The target is a DUF503 domain-containing protein.

Target sequence: MFVGTITFDLLLGDVRSLKQKRGVVRPVVAEIRRHFDVAVAEVGHTDLYRRAEIGVAVIAADSGRCAEVLDVVERHVAERPEIELLSTRRRFHSDEDDPQPSGVITPDRTGAGERERGDTHG

Starting minibinder sequence: SEREFFIYFFRRHLGGIEDEEEYYAYLALIAEAVRQQAERRSGEEGEYYYRAYYSARSVLEAAAQ

This is the structural model for those sequences.
């Protein structure tokens, strides 16, 4: 399992208030969430009305698939005329192996579970 | 424990994020991605992803008060 994220650092050139910023940013977030199979949210610059940070996360079986999805999302963002994409940052983290945590019930691989010496009447 | 499971599952994905506000924003983001995966899975795999999701939700609720 691989988790890939991308952060978009956006400049909102013709925005003059936080209310106006929401009118630009919220449709972008909603379209990404609806059109791509990813999680998306504003993750930074929340106190700035001419800047926005939008984060996107995707989970896939391999990093190549994660990268393909993030590439398509990035292209979509970069093509929007109401925003200017200043920079991106990508992070990829893999689980080497994500078995169940310790304490997993051990199966009876010997077939000898019919007799248990639980009494210790000493 | 659920805390040990949360640390196991999420720490590797959130490593290097020192700012607390950024940490919780990305935790919420990744948890949503996990929830989306859980809905597509069944059986033990689905339960595994739901467990991860609920462990993250518990942390987020505590942080939000």
């Amino acid at each position: 399992m691989f988790v890939g994220t991308i952060t978009f650092d956006l400049l909102l050139g013709d925005v003059r208030s936080l209310k106006q910023k929401r009118g630009v940013v919220r449709p972008v977030v909603a379209e990404i969430r609806r059109h791509f199979d990813v999680a998306v949210a504003e993750v930074g610059h929340t106190d700035l009305y001419r800047r926005a940070e939008i984060g996107v996360a995707v989970i896939a079986a391999d990093s190549g698939r994660c990268a393909e999805v993030l590439d398509v999302v990035e292209r979509h963002v970069a093509e929007r005329p109401e925003i200017e994409l200043l920079s991106t940052r990508r992070r990829f983290h893999s689980d080497e192996d994500d078995p169940q945590p310790s304490g997993v019930i051990t199966p009876d691989r010997t077939g000898a579970g019919e007799r248990e010496r639980g009494d210790t009447h000493g | 424990s659920e805390r040990e499971f949360f640390i196991y599952f999420f720490r590797r994905h959130l490593g290097g994020i020192e700012d607390e506000e950024e940490y919780y924003a990305y935790l919420a983001l990744i948890a949503e991605a996990v929830r989306q995966q859980a809905e597509r899975r069944s059986g033990e795999e689905g339960e595994y992803y739901y467990r991860a999701y609920y462990s993250a939700r518990s942390v987020l609720e505590a942080a939000a008060q």

All structures and outcomes here are computed predictions, and none has been checked by experiment.

Q: The binder's Glu2, in helix 1, makes no lasting contact with the target. What happens with leucine in place of Glu2?

A: Predicted binding is reduced, so the starting sequence remains the working design. Leu2 only grazes target Met1, while the binder shifts and its Glu22 loses a salt bridge to target Arg89. So marginal a hydrophobic contact probably offers little in return.

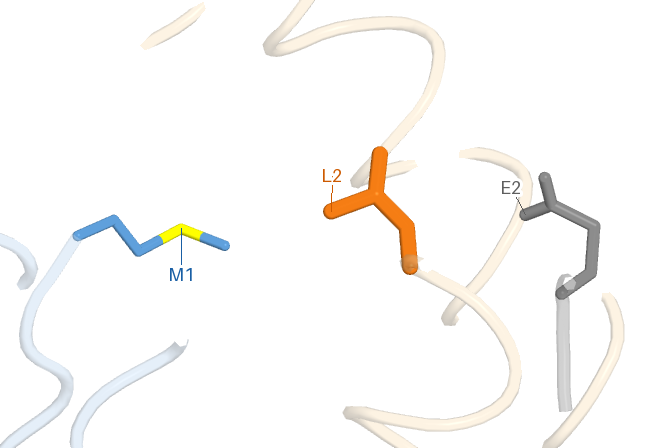
Leucine (orange) in place of Glu2 (gray) near target Met1 (blue), with the old binder overlaid on the new pose. In every panel, a dashed line is a polar contact in that particular model; some don't hold up in repeat predictions, and the text doesn't count them.

Q: Binder Tyr8 rests on target Asp98 and Pro99, and binder Glu32, in helix 2, on target Ala39. What about glycine in place of Tyr8 together with aspartate in place of Glu32?

A: Predicted affinity rises, and both mutations enter the working design. Gly8 has no steady partner, and Asp32 just brushes Ala39. The binder repositions, losing the Glu22 salt bridge but bringing its Phe5 against target Asp95 and Gln100 and its Phe9 against target His93. Removing the bulky tyrosine may let helix 1 settle better, though the round cannot separate the two mutations.

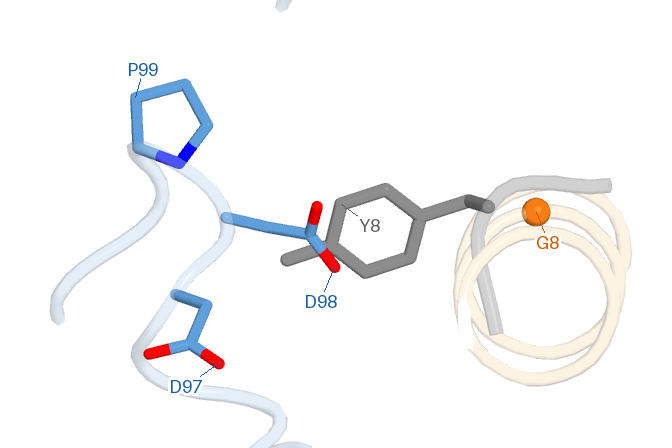
Glycine in place of Tyr8, with target Asp97, Asp98 and Pro99.

Q: Binder Ile30, in helix 2, sits on Val3 and Thr5 of a target strand, while binder Glu2 remains unengaged. How does the design fare with phenylalanine in place of Glu2 and methionine in place of Ile30?

A: It underperforms the working design in silico. Phe2 reaches target Val104, but Met30 keeps only Val3, and binder His13 loses its hydrogen bond to target His93. Flexible methionine may fit the strand less snugly than branched isoleucine, although either mutation could be responsible.

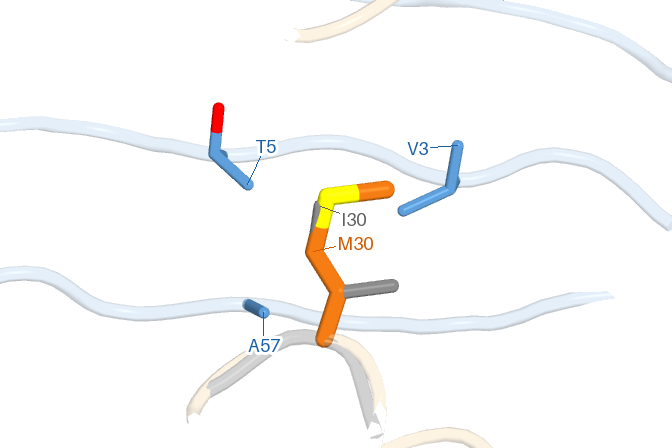
Methionine in place of Ile30, old binder superimposed, with target Val3, Thr5 and Ala57.

Q: In helix 1, binder Phe9 touches target Met1, Val3, His93, Ser94 and Asp95. In helix 2, binder Tyr26 hydrogen-bonds to target Thr7 and Glu53 and lies against Val43 and Gly55. What follows from histidine in place of Phe9 and leucine in place of Tyr26?

A: Predicted binding is essentially unchanged, and the working design stands. His9 trades the nonpolar Met1 and Val3 contacts for a hydrogen bond to target Asp98. Leu26 rests on Thr7 and Val43 without the tyrosine's hydrogen bonds. Both mutations might be neutral, or their effects might cancel.

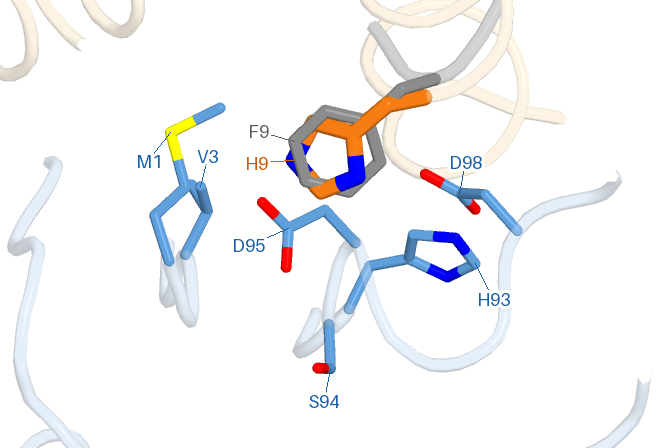
Histidine in place of Phe9, with target Met1, Val3, His93, Ser94, Asp95 and Asp98.

Q: Binder Arg51, in helix 3, has no regular partner on the target. Does proline in place of Arg51 matter?

A: Predicted affinity falls sharply. Pro51 has no partner either, yet binder His13 loses its hydrogen bond to target His93. Proline lacks the backbone amide hydrogen that a helix relies on, so it probably distorts helix 3 and disturbs the interface indirectly.

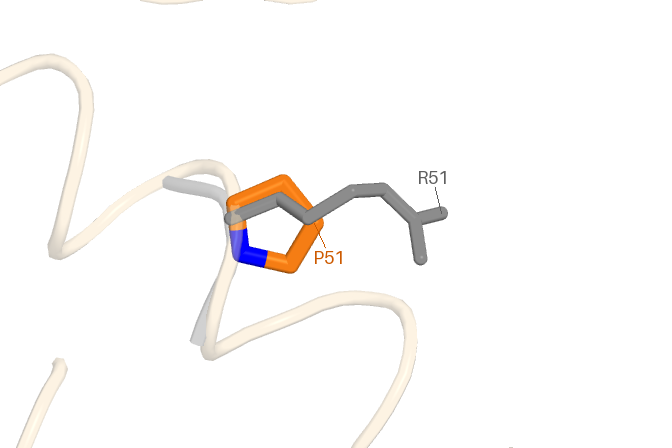
Proline in place of Arg51, old binder superimposed, with no target residue near enough to draw.

Q: Binder Glu45, also in helix 3, likewise lacks a steady target contact. What does tryptophan in place of Glu45 do?

A: It reduces predicted binding. The large ring finds no lasting partner, and binder Tyr48 stops leaning on target Asp95. The added bulk may unsettle this neighbor a helical turn away.

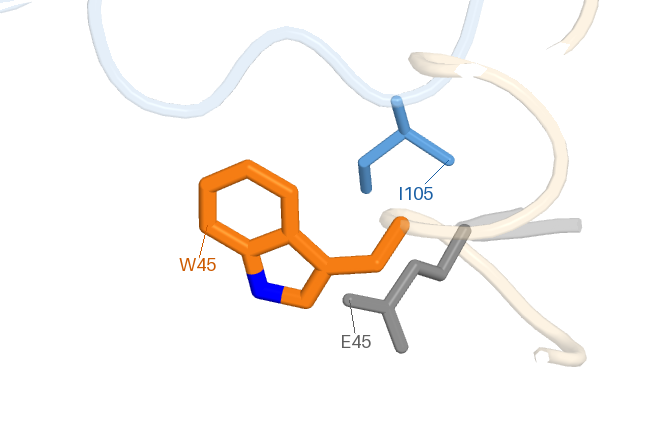
Tryptophan in place of Glu45, with target Ile105.

Q: Back at the binder's unengaged Glu2, what comes of isoleucine in place of Glu2?

A: Predicted affinity falls. Ile2 merely skims target Val104, and the contacts offer no clear explanation. Since every variant with a hydrophobic residue here has underperformed, glutamate may be serving the binder itself, as negative charge tends to stabilize the start of a helix.

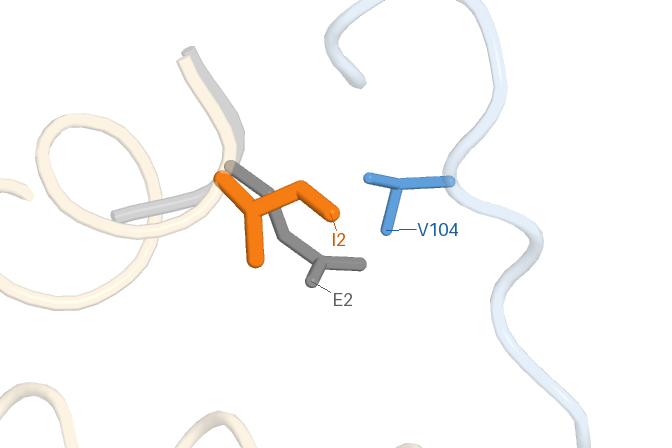
Isoleucine in place of Glu2, old binder superimposed, near target Val104.

Q: From helix 3, binder Tyr48 hydrogen-bonds to target Asp95 and lies against it and the loop residues Ile105, Thr106 and Pro107. What is the effect of threonine in place of Tyr48?

A: Predicted binding is greatly reduced. Thr48 holds none of those contacts, and the hydrogen bond from binder His13 to target His93 goes too. Threonine has a hydroxyl, but it apparently lacks the reach and broad surface that the aromatic ring provides.

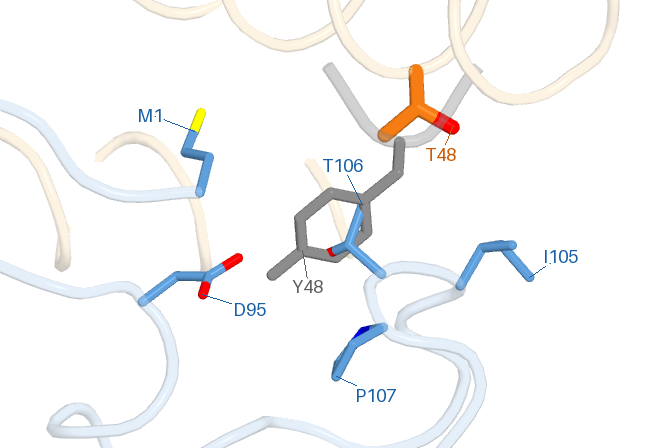
Threonine in place of Tyr48, with target Met1, Asp95, Ile105, Thr106 and Pro107.

Q: Binder Ala25, in helix 2, meets target Val43. How does valine in place of Ala25 compare?

A: This variant underperforms in silico. Val25 still meets only Val43, while neighboring binder Tyr26 loses its hydrogen bond to target Glu53. The branched side chain may crowd a close approach between helix and strand, and valine also favors helices less than alanine does.

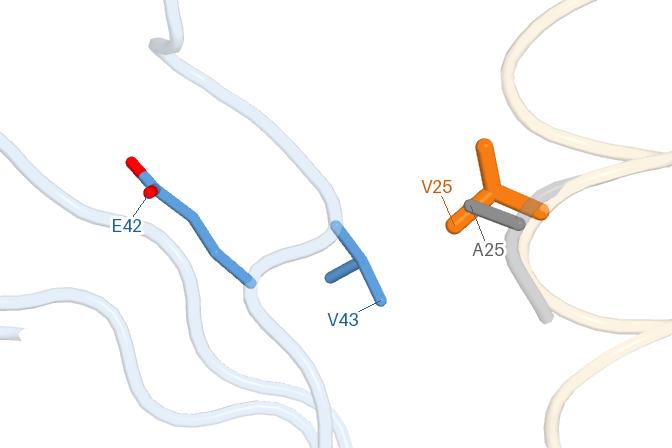
Valine in place of Ala25, beside target Glu42 and Val43.

Q: Binder Phe6, in helix 1, makes only glancing contact with target Met1. What if a hydroxyl is added, with tyrosine in place of Phe6?

A: There is a large fall in predicted affinity. Tyr6 has no steady target contact, binder His13 loses its hydrogen bond to target His93, and binder Tyr48 no longer rests on target Asp95. The small direct loss hardly explains this, so perhaps the hydroxyl upsets the binder's own packing.

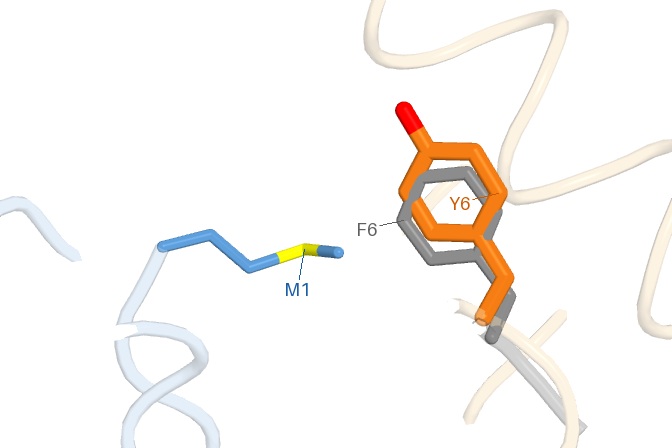
Tyrosine in place of Phe6, near target Met1.

Q: Ser1, at the binder's very tip, does not consistently touch the target. What happens with glutamate in place of Ser1?

A: Predicted binding is reduced. Glu1 is equally unattached. Binder Phe5 gains target Pro101 while binder Tyr48 loses target Ile105, an exchange that leaves the cause unclear.

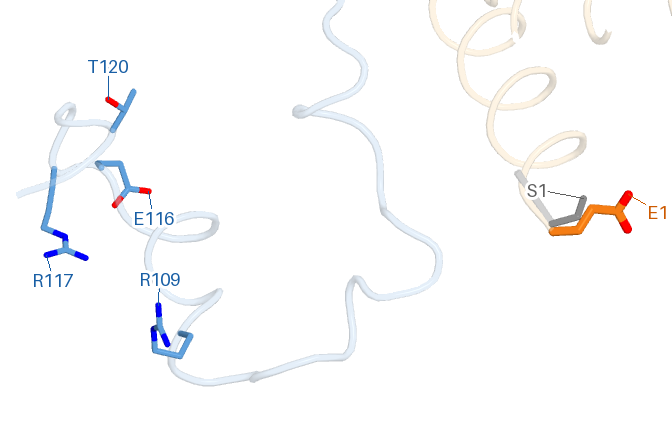
Glutamate in place of Ser1, with target Arg109, Glu116, Arg117 and Thr120.

Q: Binder Arg12, in helix 1, forms a salt bridge with target Asp98, and binder Ala33, in helix 2, sits against target Ala57 and Ile59. What about glutamine in place of Arg12 plus leucine in place of Ala33?

A: The pair underperforms by a wide margin in silico. Gln12 touches target His93 but cannot form the salt bridge, Leu33 adds target Ala39, and the binder shifts. The lost charge pair, a leucine wedging the helix off the strands, or both could account for it.

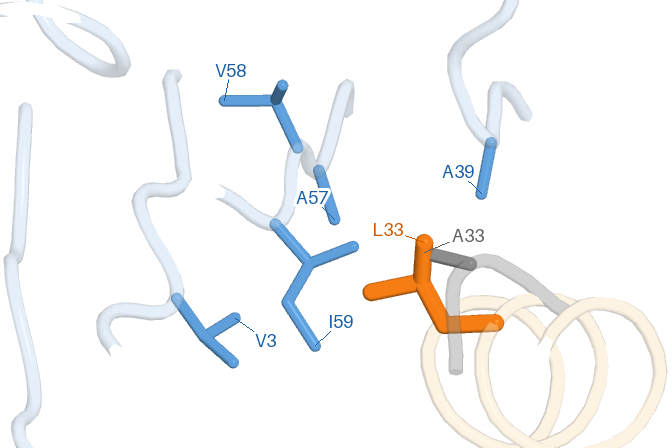
Leucine in place of Ala33, with target Val3, Ala39, Ala57, Val58 and Ile59.

Q: Next along helix 2, binder Val34 contacts target Met1 and Ile59. Where does tryptophan in place of Val34 lead?

A: Predicted affinity falls. Trp34 keeps Ile59 and swaps Met1 for target Val3, and binder Phe9 also loses Met1. The bulky ring plausibly disrupts a hydrophobic cluster that valine already fits.

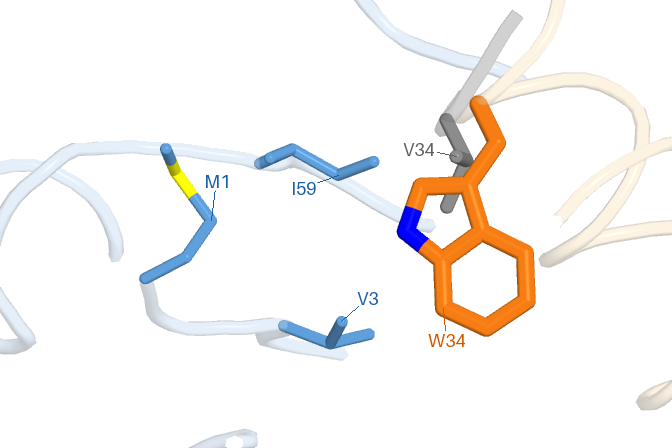
Tryptophan in place of Val34, with target Met1, Val3 and Ile59.

Q: Binder Glu44, in helix 3, holds no stable target contact. Does reversing its charge, with lysine in place of Glu44, make a difference?

A: Predicted binding stays about level, and the mutation is not kept. Lys44 remains free of the target. Elsewhere, binder Phe5 picks up target Pro99 and Pro101, and binder Tyr48 loses its packing against target Asp95. Charge at this position seems to matter little.

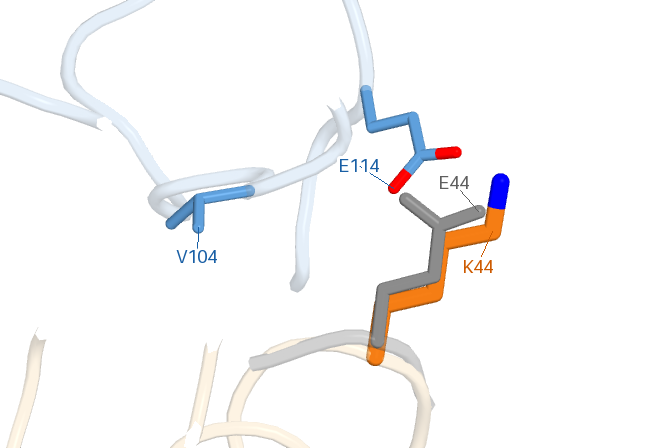
Lysine in place of Glu44, with target Val104 and Glu114.

Q: Binder Ala33 lies on target Ala57 and Ile59, and binder Tyr48 on target Asp95 and the Ile105 to Pro107 stretch. What results from tryptophan in place of Ala33 and histidine in place of Tyr48?

A: Predicted binding is severely reduced. The binder cannot be placed reliably, so no new contacts can be read. Crowding at position 33 and lost reach at position 48 would both agree with earlier rounds, but their shares are unknown.

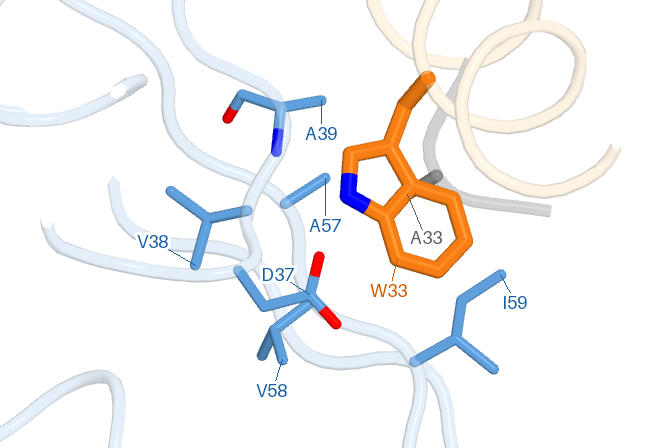
Tryptophan in place of Ala33, with target Asp37 to Ala39 and Ala57 to Ile59.

Q: Binder Ile30 rests on target Val3 and Thr5. How does its isomer do, with leucine in place of Ile30?

A: It underperforms in silico. Leu30 makes only faint contact with target Val3, Thr5 and Ala57, and binder His13 loses its hydrogen bond to target His93. With size unchanged, the likely difference is shape, since isoleucine branches closer to the backbone.

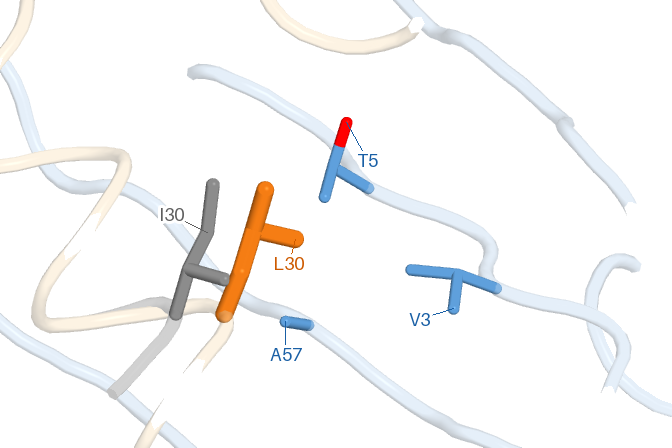
Leucine in place of Ile30, with target Val3, Thr5 and Ala57.

Q: Binder Tyr26 hydrogen-bonds to target Thr7 and Glu53 and touches Val43 and Gly55. What does leucine in place of Tyr26 do on its own?

A: Predicted binding is improved, and Leu26 joins the working design. It nestles against Thr7 and Val43, while binder Gly15 gains a backbone hydrogen bond to target Arg91 and binder Glu21 a hydrogen bond to target Thr46. A smaller nonpolar side chain may let the surrounding binder seat better. The result also suggests that histidine at position 9 offset this benefit in the earlier pairing.

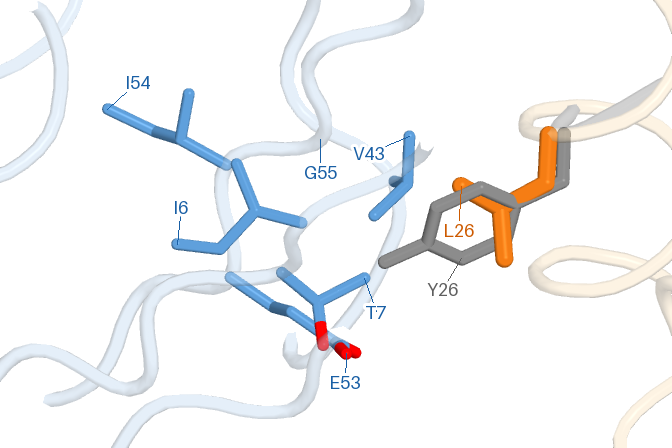
Leucine in place of Tyr26, with target residues including Thr7, Val43, Glu53 and Gly55.

Q: A turn further along helix 2, binder Leu29 lies over target Ala39, Val40, Ala41 and Gly55. What happens with phenylalanine in place of Leu29?

A: Predicted affinity falls steeply, and no trustworthy bound arrangement emerges. With no contacts to inspect, one can only infer that the rigid ring is too large or the wrong shape for the space above these mostly small residues.

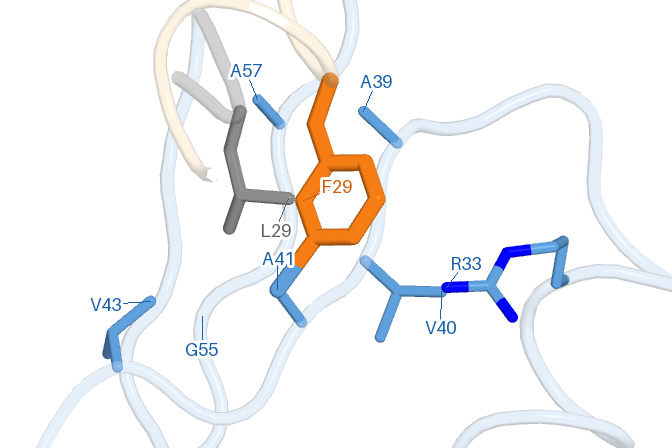
Phenylalanine in place of Leu29, with target residues including Ala39, Val40, Ala41 and Gly55.

Q: Binder Leu14, at the end of helix 1, brushes target Arg91, and binder Ile30 contacts target Val3 and Thr5. What comes of lysine in place of Leu14 with threonine in place of Ile30?

A: The variant strongly underperforms in silico. Lys14 has no steady partner, Thr30 keeps only Val3, and the binder shifts, taking its Phe9 off target Met1, Ser94 and Asp95. Lysine may be repelled by Arg91, and threonine offers less nonpolar surface, but neither effect is isolated.

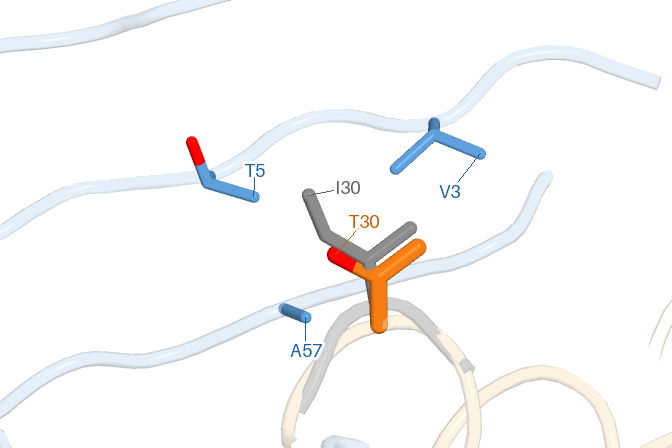
Threonine in place of Ile30, with target Val3, Thr5 and Ala57.

The best design of the series carries glycine in place of Tyr8, leucine in place of Tyr26 and aspartate in place of Glu32. Its predicted binding is greatly improved over the start, and its interface is modelled with confidence.

Final sequence: SEREFFIGFFRRHLGGIEDEEEYYALLALIADAVRQQAERRSGEEGEYYYRAYYSARSVLEAAAQ

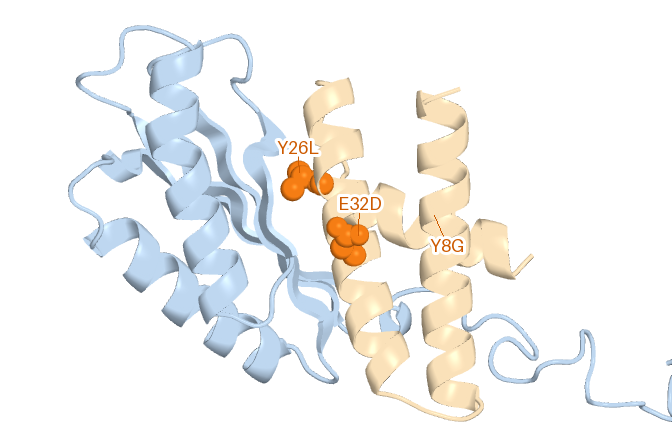
The whole final complex, with the target pale blue, the binder pale orange and the side chains that differ from the start as orange spheres.

The predictions favor a binder that lays closely fitted aliphatic side chains across this target's strands. Helix 2 supplies them: Ala25 and Leu26 at target Val43, Leu29 over target Ala39 to Ala41, Ile30 on target Val3 and Thr5, and Ala33 and Val34 at target Ile59. Fit appears to count for more than size, and at position 26 leucine is preferred even to a hydrogen-bonding tyrosine.

Beside that strip, the favored design uses aromatic and polar groups. Binder Phe5, Phe9 and His13 cover the region around target His93 and Asp95, binder Phe6 meets target Met1, and binder Tyr48 spans target Asp95 and Ile105. Binder Arg12 and Arg40 pair with target Asp98 and Asp37 respectively, though neither is tested alone. Binder Gly8 and Asp32 are supported only as a pair.

On the binder, the predictions argue against extra bulk at positions 25, 29, 34 and probably 33, against replacing Ile30 or shortening Tyr48, and against adding a hydroxyl to Phe6. Even away from the main contacts, they disfavor glutamate at position 1, hydrophobic residues at position 2, tryptophan at position 45 and proline within helix 3.